Engineer: What surface of the target does the binder cover?

Analyst: A largely nonpolar helical face and the neighbouring strands of a bacterial ArsR family transcriptional regulator, with charged residues around the rim. All structures here are computed, and every effect described rests on a model's assessment of the interface rather than a measurement.

Engineer: The target sequence is: METLVGSLAGKVWRHLNDNGATGFKQLKSVIFEKEPAAMESEKLSMAIGWLLKEGKINVIESGTGKGYRITFELKK

The starting binder, our first running best, is: SSDDRRRTLRRILRRLLAIADSGEEPLPSALYAAALKVLLDLDDNGGGNYSISEAEMRAKARRFARRNPEFFADVSDEQIDAFVALLFQ

This is the structural model for those sequences.
Amino acid sequence: METLVGSLAGKVWRHLNDNGATGFKQLKSVIFEKEPAAMESEKLSMAIGWLLKEGKINVIESGTGKGYRITFELKK
Amino acid sequence: SSDDRRRTLRRILRRLLAIADSGEEPLPSALYAAALKVLLDLDDNGGGNYSISEAEMRAKARRFARRNPEFFADVSDEQIDAFVALLFQ
Repeated sequence: METLVGSLAGKVWRHLNDNGATGFKQLKSVIFEKEPAAMESEKLSMAIGWLLKEGKINVIESGTGKGYRITFELKK
Repeated sequence: SSDDRRRTLRRILRRLLAIADSGEEPLPSALYAAALKVLLDLDDNGGGNYSISEAEMRAKARRFARRNPEFFADVSDEQIDAFVALLFQ
């Protein structure tokens, strides 16, 4: 189970490296081939939190109100 | 009291990012994951102006931790509460 979070963190890192800044909903769509179960979606949040703690990503805010968006990108 | 404090997603997120950038406290990744999970769920409900109370965020973070006991094995409820309080300052 803990290897799933590590594997997801690697997949997130590779996606951001290859494609640039990406939001959570888009990451779910890209990383999971089918609609993820709630537990799988939670593990993605854990993987992103791990990358944040490790200093690997920035979180980017854009827009206001209904146009507000959060995206992730690799640091540097 | 502090338990009734309400903060917007944007304010809480900015505090989380500031803590992550500071490097002053070697906090476990589980705390970052819990905070981020709650914020991402709140974002799904319509963006950075949505707000949550400190008590609500504590409850959600603790519930997430109980659903993921291996990931939170070394993280106590007191640590979760303290981290949430820090995010709400």

What does S to M at position 29, in the binder's second helix, do?

Analyst: It makes a poorer predicted binder. Methionine lies against target W50 and K53 just as serine does, so the extra length finds no new partner.

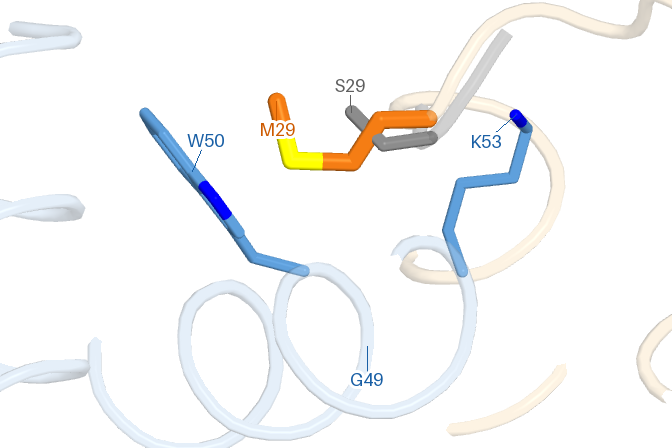
S to M at position 29 beside target W50 and K53, with the old side chain gray, the new orange and target residues blue. Dashes in these pictures mark polar contacts in a single prediction; the text follows the consensus of the predictions, so the two can differ.

Engineer: What about L to K at position 16 with N to D at position 68?

Analyst: Predicted affinity is far lower, and the model cannot place the binder reliably. In the running best, L16 touches target L52, while loop residue N68 hydrogen-bonds to target E42 and K43. Charge beside a leucine, or acid beside a glutamate, could each be responsible.

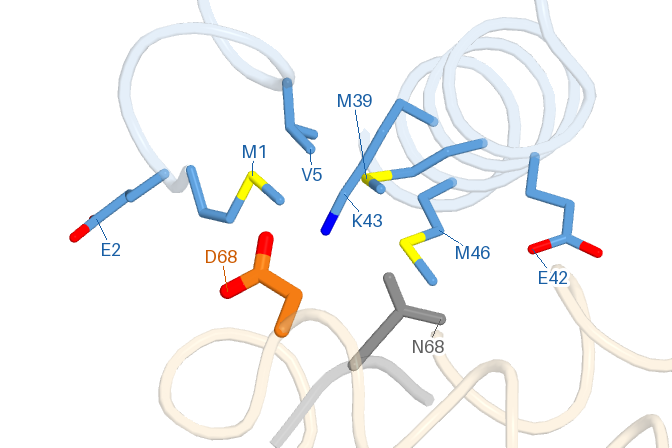
N to D at position 68, with target E42, K43 and M46.

Engineer: And R to V at position 10 with G to N at position 46?

Analyst: A large predicted loss. In the first helix, valine keeps arginine's contact with target Y68. The loop asparagine gives up glycine's slight touch on target G65, and binder D43 leaves target I70. These small shifts do not explain so large a drop.

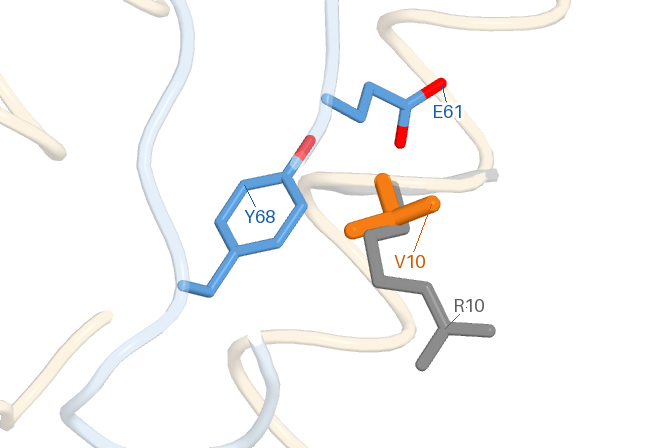
R to V at position 10, with target E61 and Y68.

Engineer: How does L to F at position 36 fare?

Analyst: It is predicted to destabilize the complex. Leucine in the second helix rests on target I48, and the ring also reaches G49, L52, V59 and F72. But binder L13, A20 and L40 each lose a contact, suggesting that it crowds its neighbours.

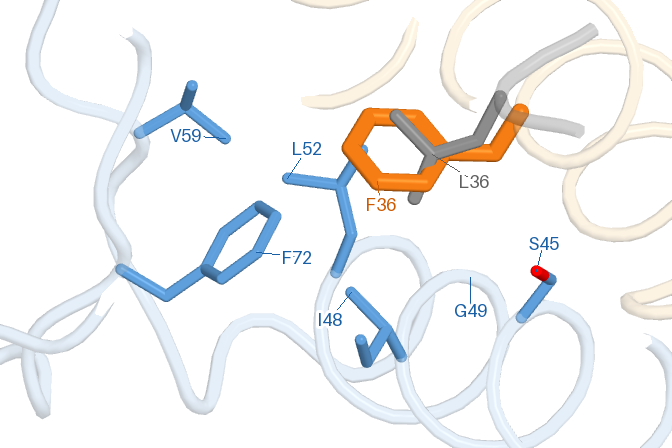
L to F at position 36, with target I48, L52, V59 and F72.

Engineer: Suppose R to A at position 10 comes with R to E at position 14.

Analyst: Predicted affinity is lower. Alanine still touches target Y68, but position 14 trades a salt bridge with target E61 for like charges side by side. Repulsion is a plausible cause, though the changes are not separated.

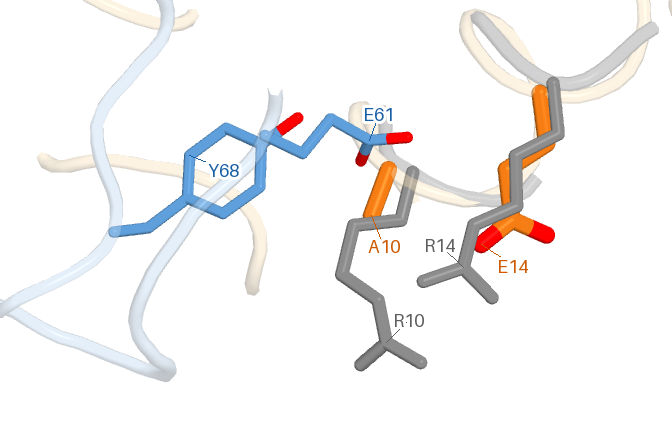
R to A at position 10 and R to E at position 14, with target E61 and Y68.

Engineer: What happens with L to F at position 13?

Analyst: That mutant is a much poorer predicted binder. Leucine in the first helix spans target strand residues V59, E61 and I70, whereas phenylalanine keeps only I70. Binder L9 and D43 also lose contacts, so the ring probably fits badly against the strands.

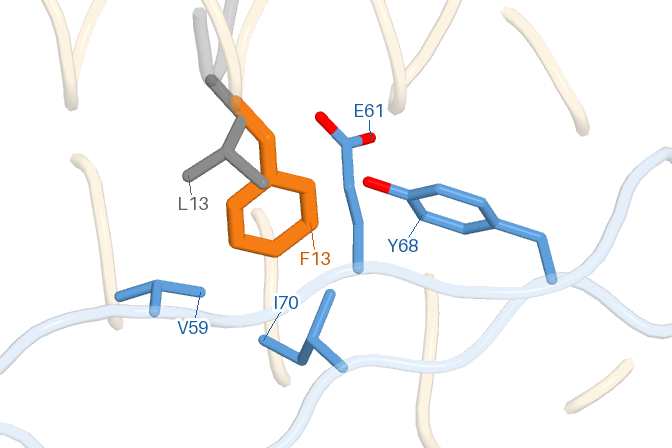
L to F at position 13, with target V59, E61 and I70.

Engineer: And L to F at position 17 with F to H at position 71?

Analyst: The pair brings a predicted loss. F17 keeps target L52 and V59 and adds N58. In the loop, H71 holds target V5 and M46 but loses W50. A smaller, more polar ring may suit that nonpolar patch less, although F17 could contribute.

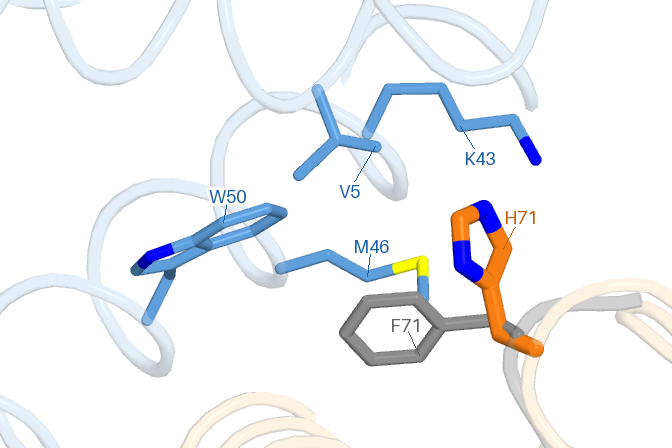
F to H at position 71, with target V5, M46 and W50.

Engineer: Does G to D at position 48 matter?

Analyst: Predicted affinity is about the same. This loop position grazes target Y68 before and G65 after. A salt bridge appears between binder D44 and target K25, without evident benefit.

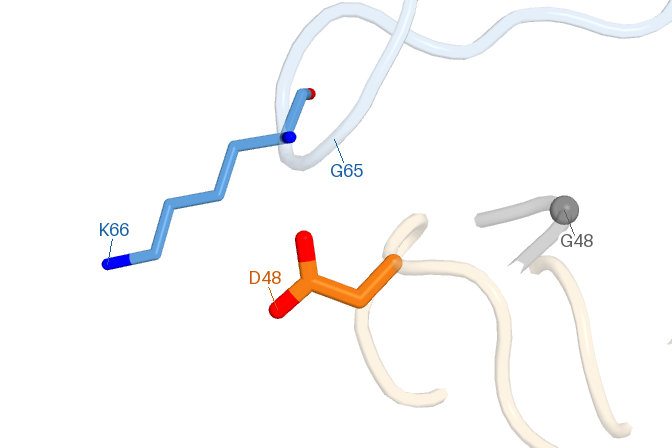
G to D at position 48, with target G65 and K66 and the old binder laid onto the new pose.

Engineer: What of Y to R at position 32?

Analyst: It is predicted to destabilize the complex severely. Tyrosine in the second helix lies against target K53, while arginine only brushes G49 and K53. Binder L13, L16 and A20 lose nonpolar contacts too. The ring may support that packing, and a positive charge is an unlikely partner for lysine.

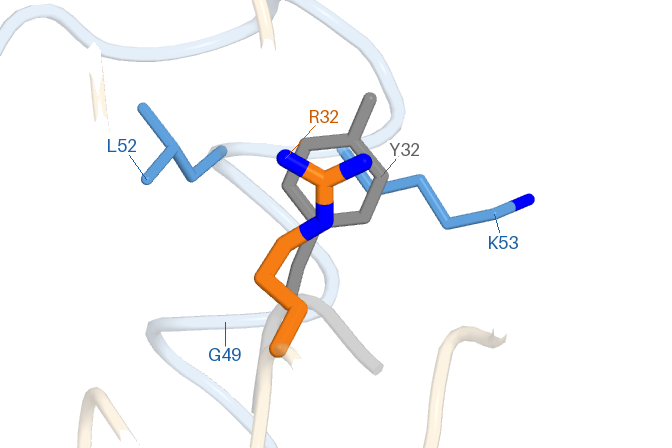
Y to R at position 32, with target G49, L52 and K53.

Engineer: Take D to E at position 21 with E to K at position 25.

Analyst: There is no clear predicted gain or loss. Position 21's salt bridge with target K75 fades to a slight touch, and loop position 25 has no lasting contact either way. That bridge seems dispensable.

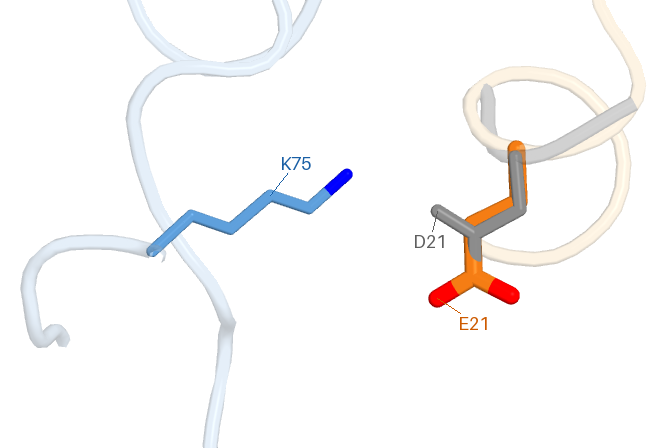
D to E at position 21, with target K75.

Engineer: And L to D at position 27?

Analyst: Predicted affinity falls sharply. The loop leucine only skims target K53, aspartate makes no stable contact, and binder N68 loses its hydrogen bond to target K43. The contacts hardly explain this; perhaps leucine supports the binder's own fold.

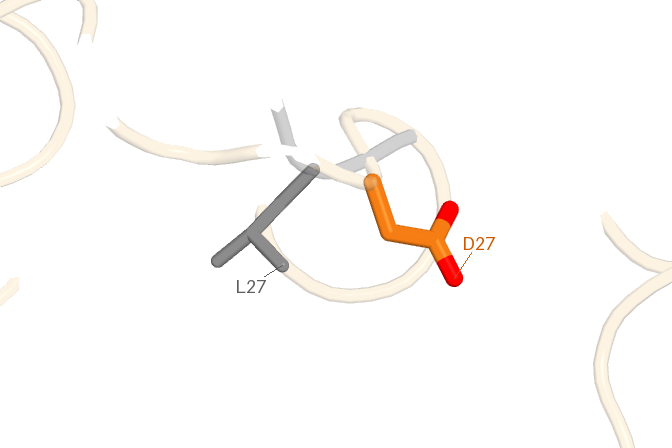
L to D at position 27, with the old binder laid onto the new pose and no target residue near enough to draw.

Engineer: How about L to W at position 16 with D to F at position 43?

Analyst: Together they give a poorer predicted binder. W16 adds target G49 to L52, and F43, in the second helix, adds target Y68 to I70. However, binder L9 loses target Y68, and L13 loses V59 and E61. Either ring may be displacing the first helix.

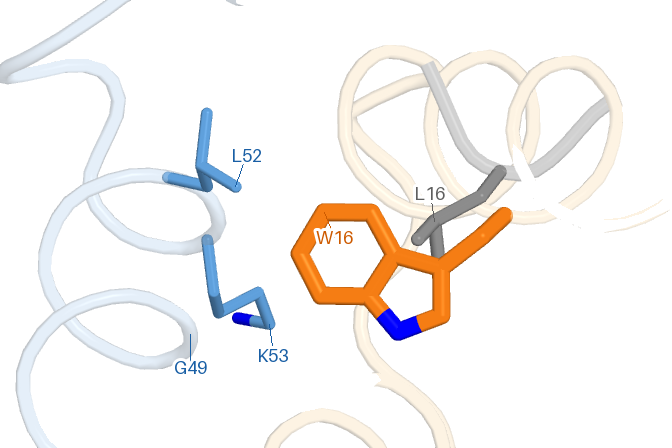
L to W at position 16, with target G49, L52 and K53.

Engineer: What does L to F at position 40 do?

Analyst: It is predicted to stabilize the complex, and this mutant becomes the running best. The second-helix leucine touches target F24 and F72; phenylalanine keeps both and reaches I48. It probably fills this aromatic pocket better, even though binder L16 slips off target L52.

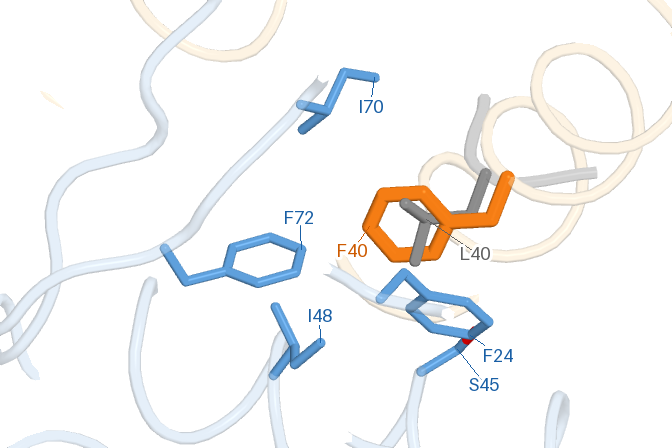
L to F at position 40, with target F24, I48 and F72.

Engineer: On that background, what about L to V at position 9 with L to N at position 36?

Analyst: A predicted loss. The shorter V9 no longer holds target Y68, and N36 only grazes target I48 and its neighbours, where leucine sits snugly. Both remove nonpolar packing, so either could account for it.

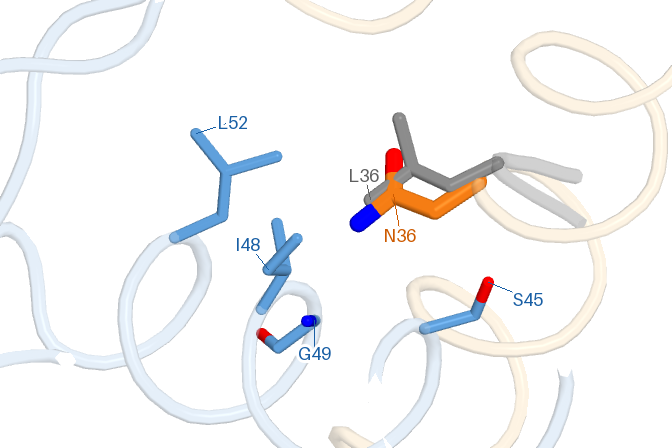
L to N at position 36, with target S45, I48, G49 and L52.

Engineer: And F to R at position 64 with F to K at position 71?

Analyst: Predicted affinity is much lower, with no trustworthy placement of the binder. In the running best, F64 in the third helix covers target E42 and M46, and F71 covers target M1, V5 and M46. Charged chains probably cannot replace those rings around M46.

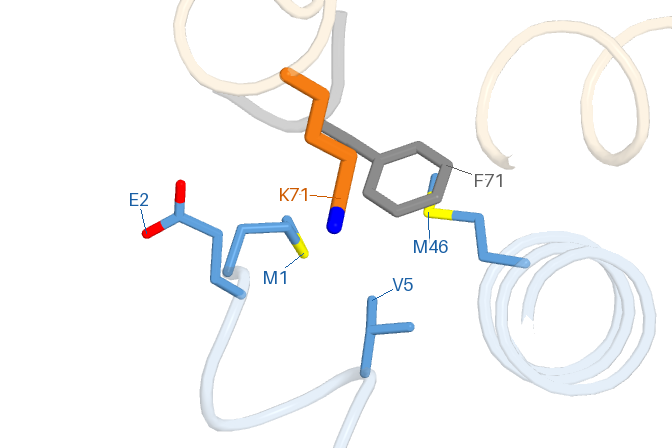
F to K at position 71, with target M1, V5 and M46.

Engineer: What comes of P to D at position 26?

Analyst: Predicted affinity is essentially unchanged. Unlike the loop proline, which has no lasting contact, aspartate forms a salt bridge with target K53. Binder F40 loses target I48, however. The effects may cancel, or an exposed bridge may be worth little.

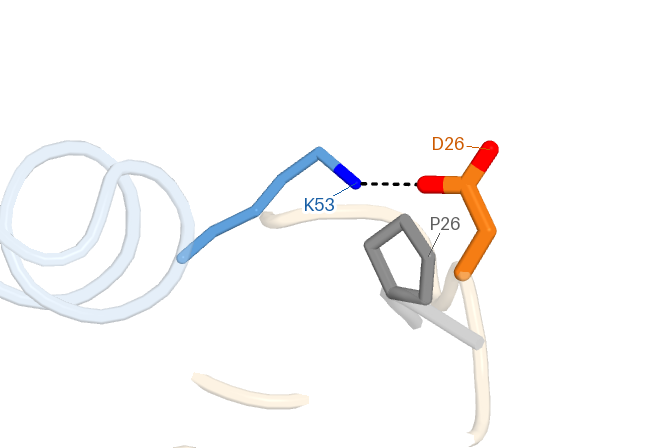
P to D at position 26, with target K53.

Engineer: Consider R to H at position 10 with D to I at position 43.

Analyst: This is a better predicted binder and becomes the running best, keeping F40. Position 10 moves from target Y68 to a hydrogen bond with E61. Isoleucine adds target F24 and Y68 to aspartate's contact with I70, plausibly suiting that nonpolar patch better than an acid. Neither change can be credited alone.

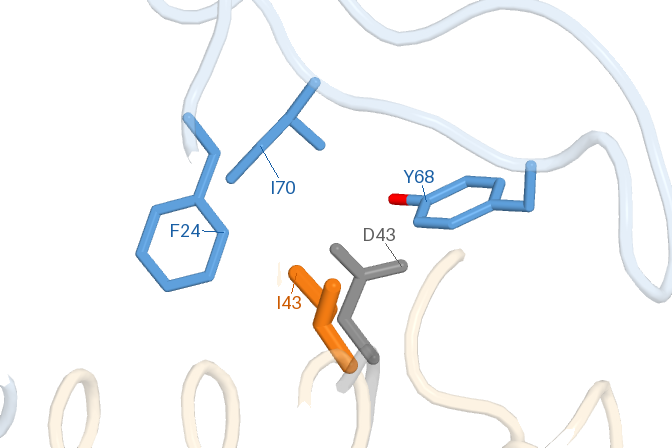
D to I at position 43, with target F24, Y68 and I70.

Engineer: What about L to Y at position 27 with N to F at position 68?

Analyst: Predicted affinity holds about level, so neither is kept. Y27 skims target K53 as leucine does. F68 gives up the hydrogen bond to target E42 but lies against M39, E42 and M46, so packing may substitute for that bond.

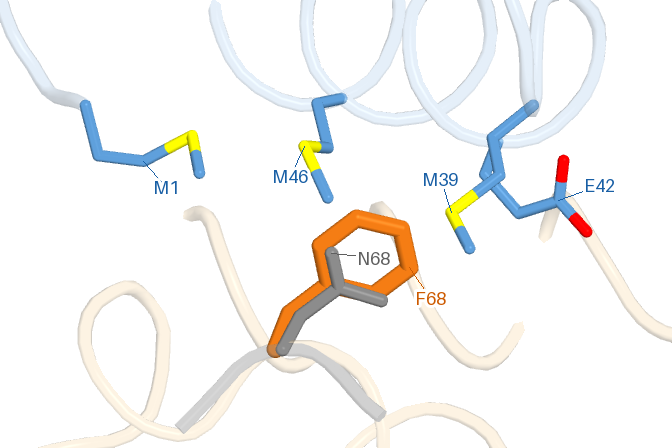
N to F at position 68, with target M39, E42 and M46.

Engineer: And I to A at position 43 with F to G at position 71?

Analyst: They are predicted to destabilize the complex. Alanine keeps target Y68 and I70 but loses F24. Glycine loses target M1 and V5 and scarcely reaches M46. Reduced nonpolar coverage at either site could explain it.

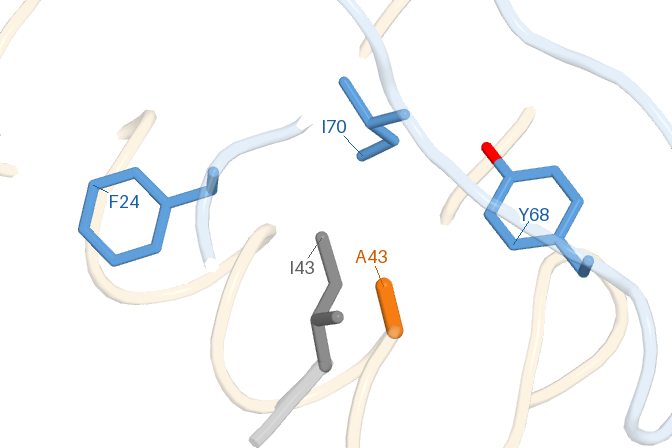
I to A at position 43, with target F24, Y68 and I70.

Engineer: Which design is best overall?

Analyst: The one with L to F at position 40, R to H at position 10 and D to I at position 43. It is a far better predicted binder than the start, with a confidently modelled interface. Its sequence is: SSDDRRRTLHRILRRLLAIADSGEEPLPSALYAAALKVLFDLIDNGGGNYSISEAEMRAKARRFARRNPEFFADVSDEQIDAFVALLFQ

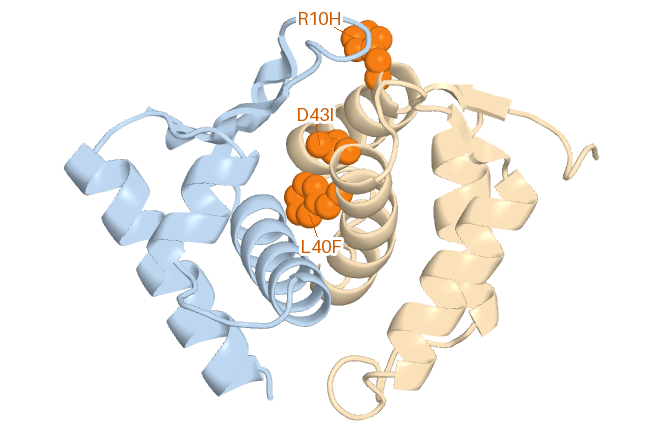
The final complex, with the target pale blue, the binder pale orange and side chains that differ from the start as orange spheres.

Engineer: So what does this target want from a binder?

Analyst: The predictions favor nonpolar side chains sized to each site. Binder position 40 suits phenylalanine, against target F24, I48 and F72, while 13 and 36 prefer leucine to that ring. Tyrosine suits 32, beside target K53. On evidence from paired changes, they also favor isoleucine at 43, phenylalanines at 64 and 71 over target M46, and histidine at 10 and arginine at 14 facing target E61.

They disfavor charge at binder positions 27 and 32, and probably at 16, 64 and 71, along with acids facing target E42 or E61 and bulk that dislodges the first helix. Added salt bridges at the rim bring no clear predicted gain.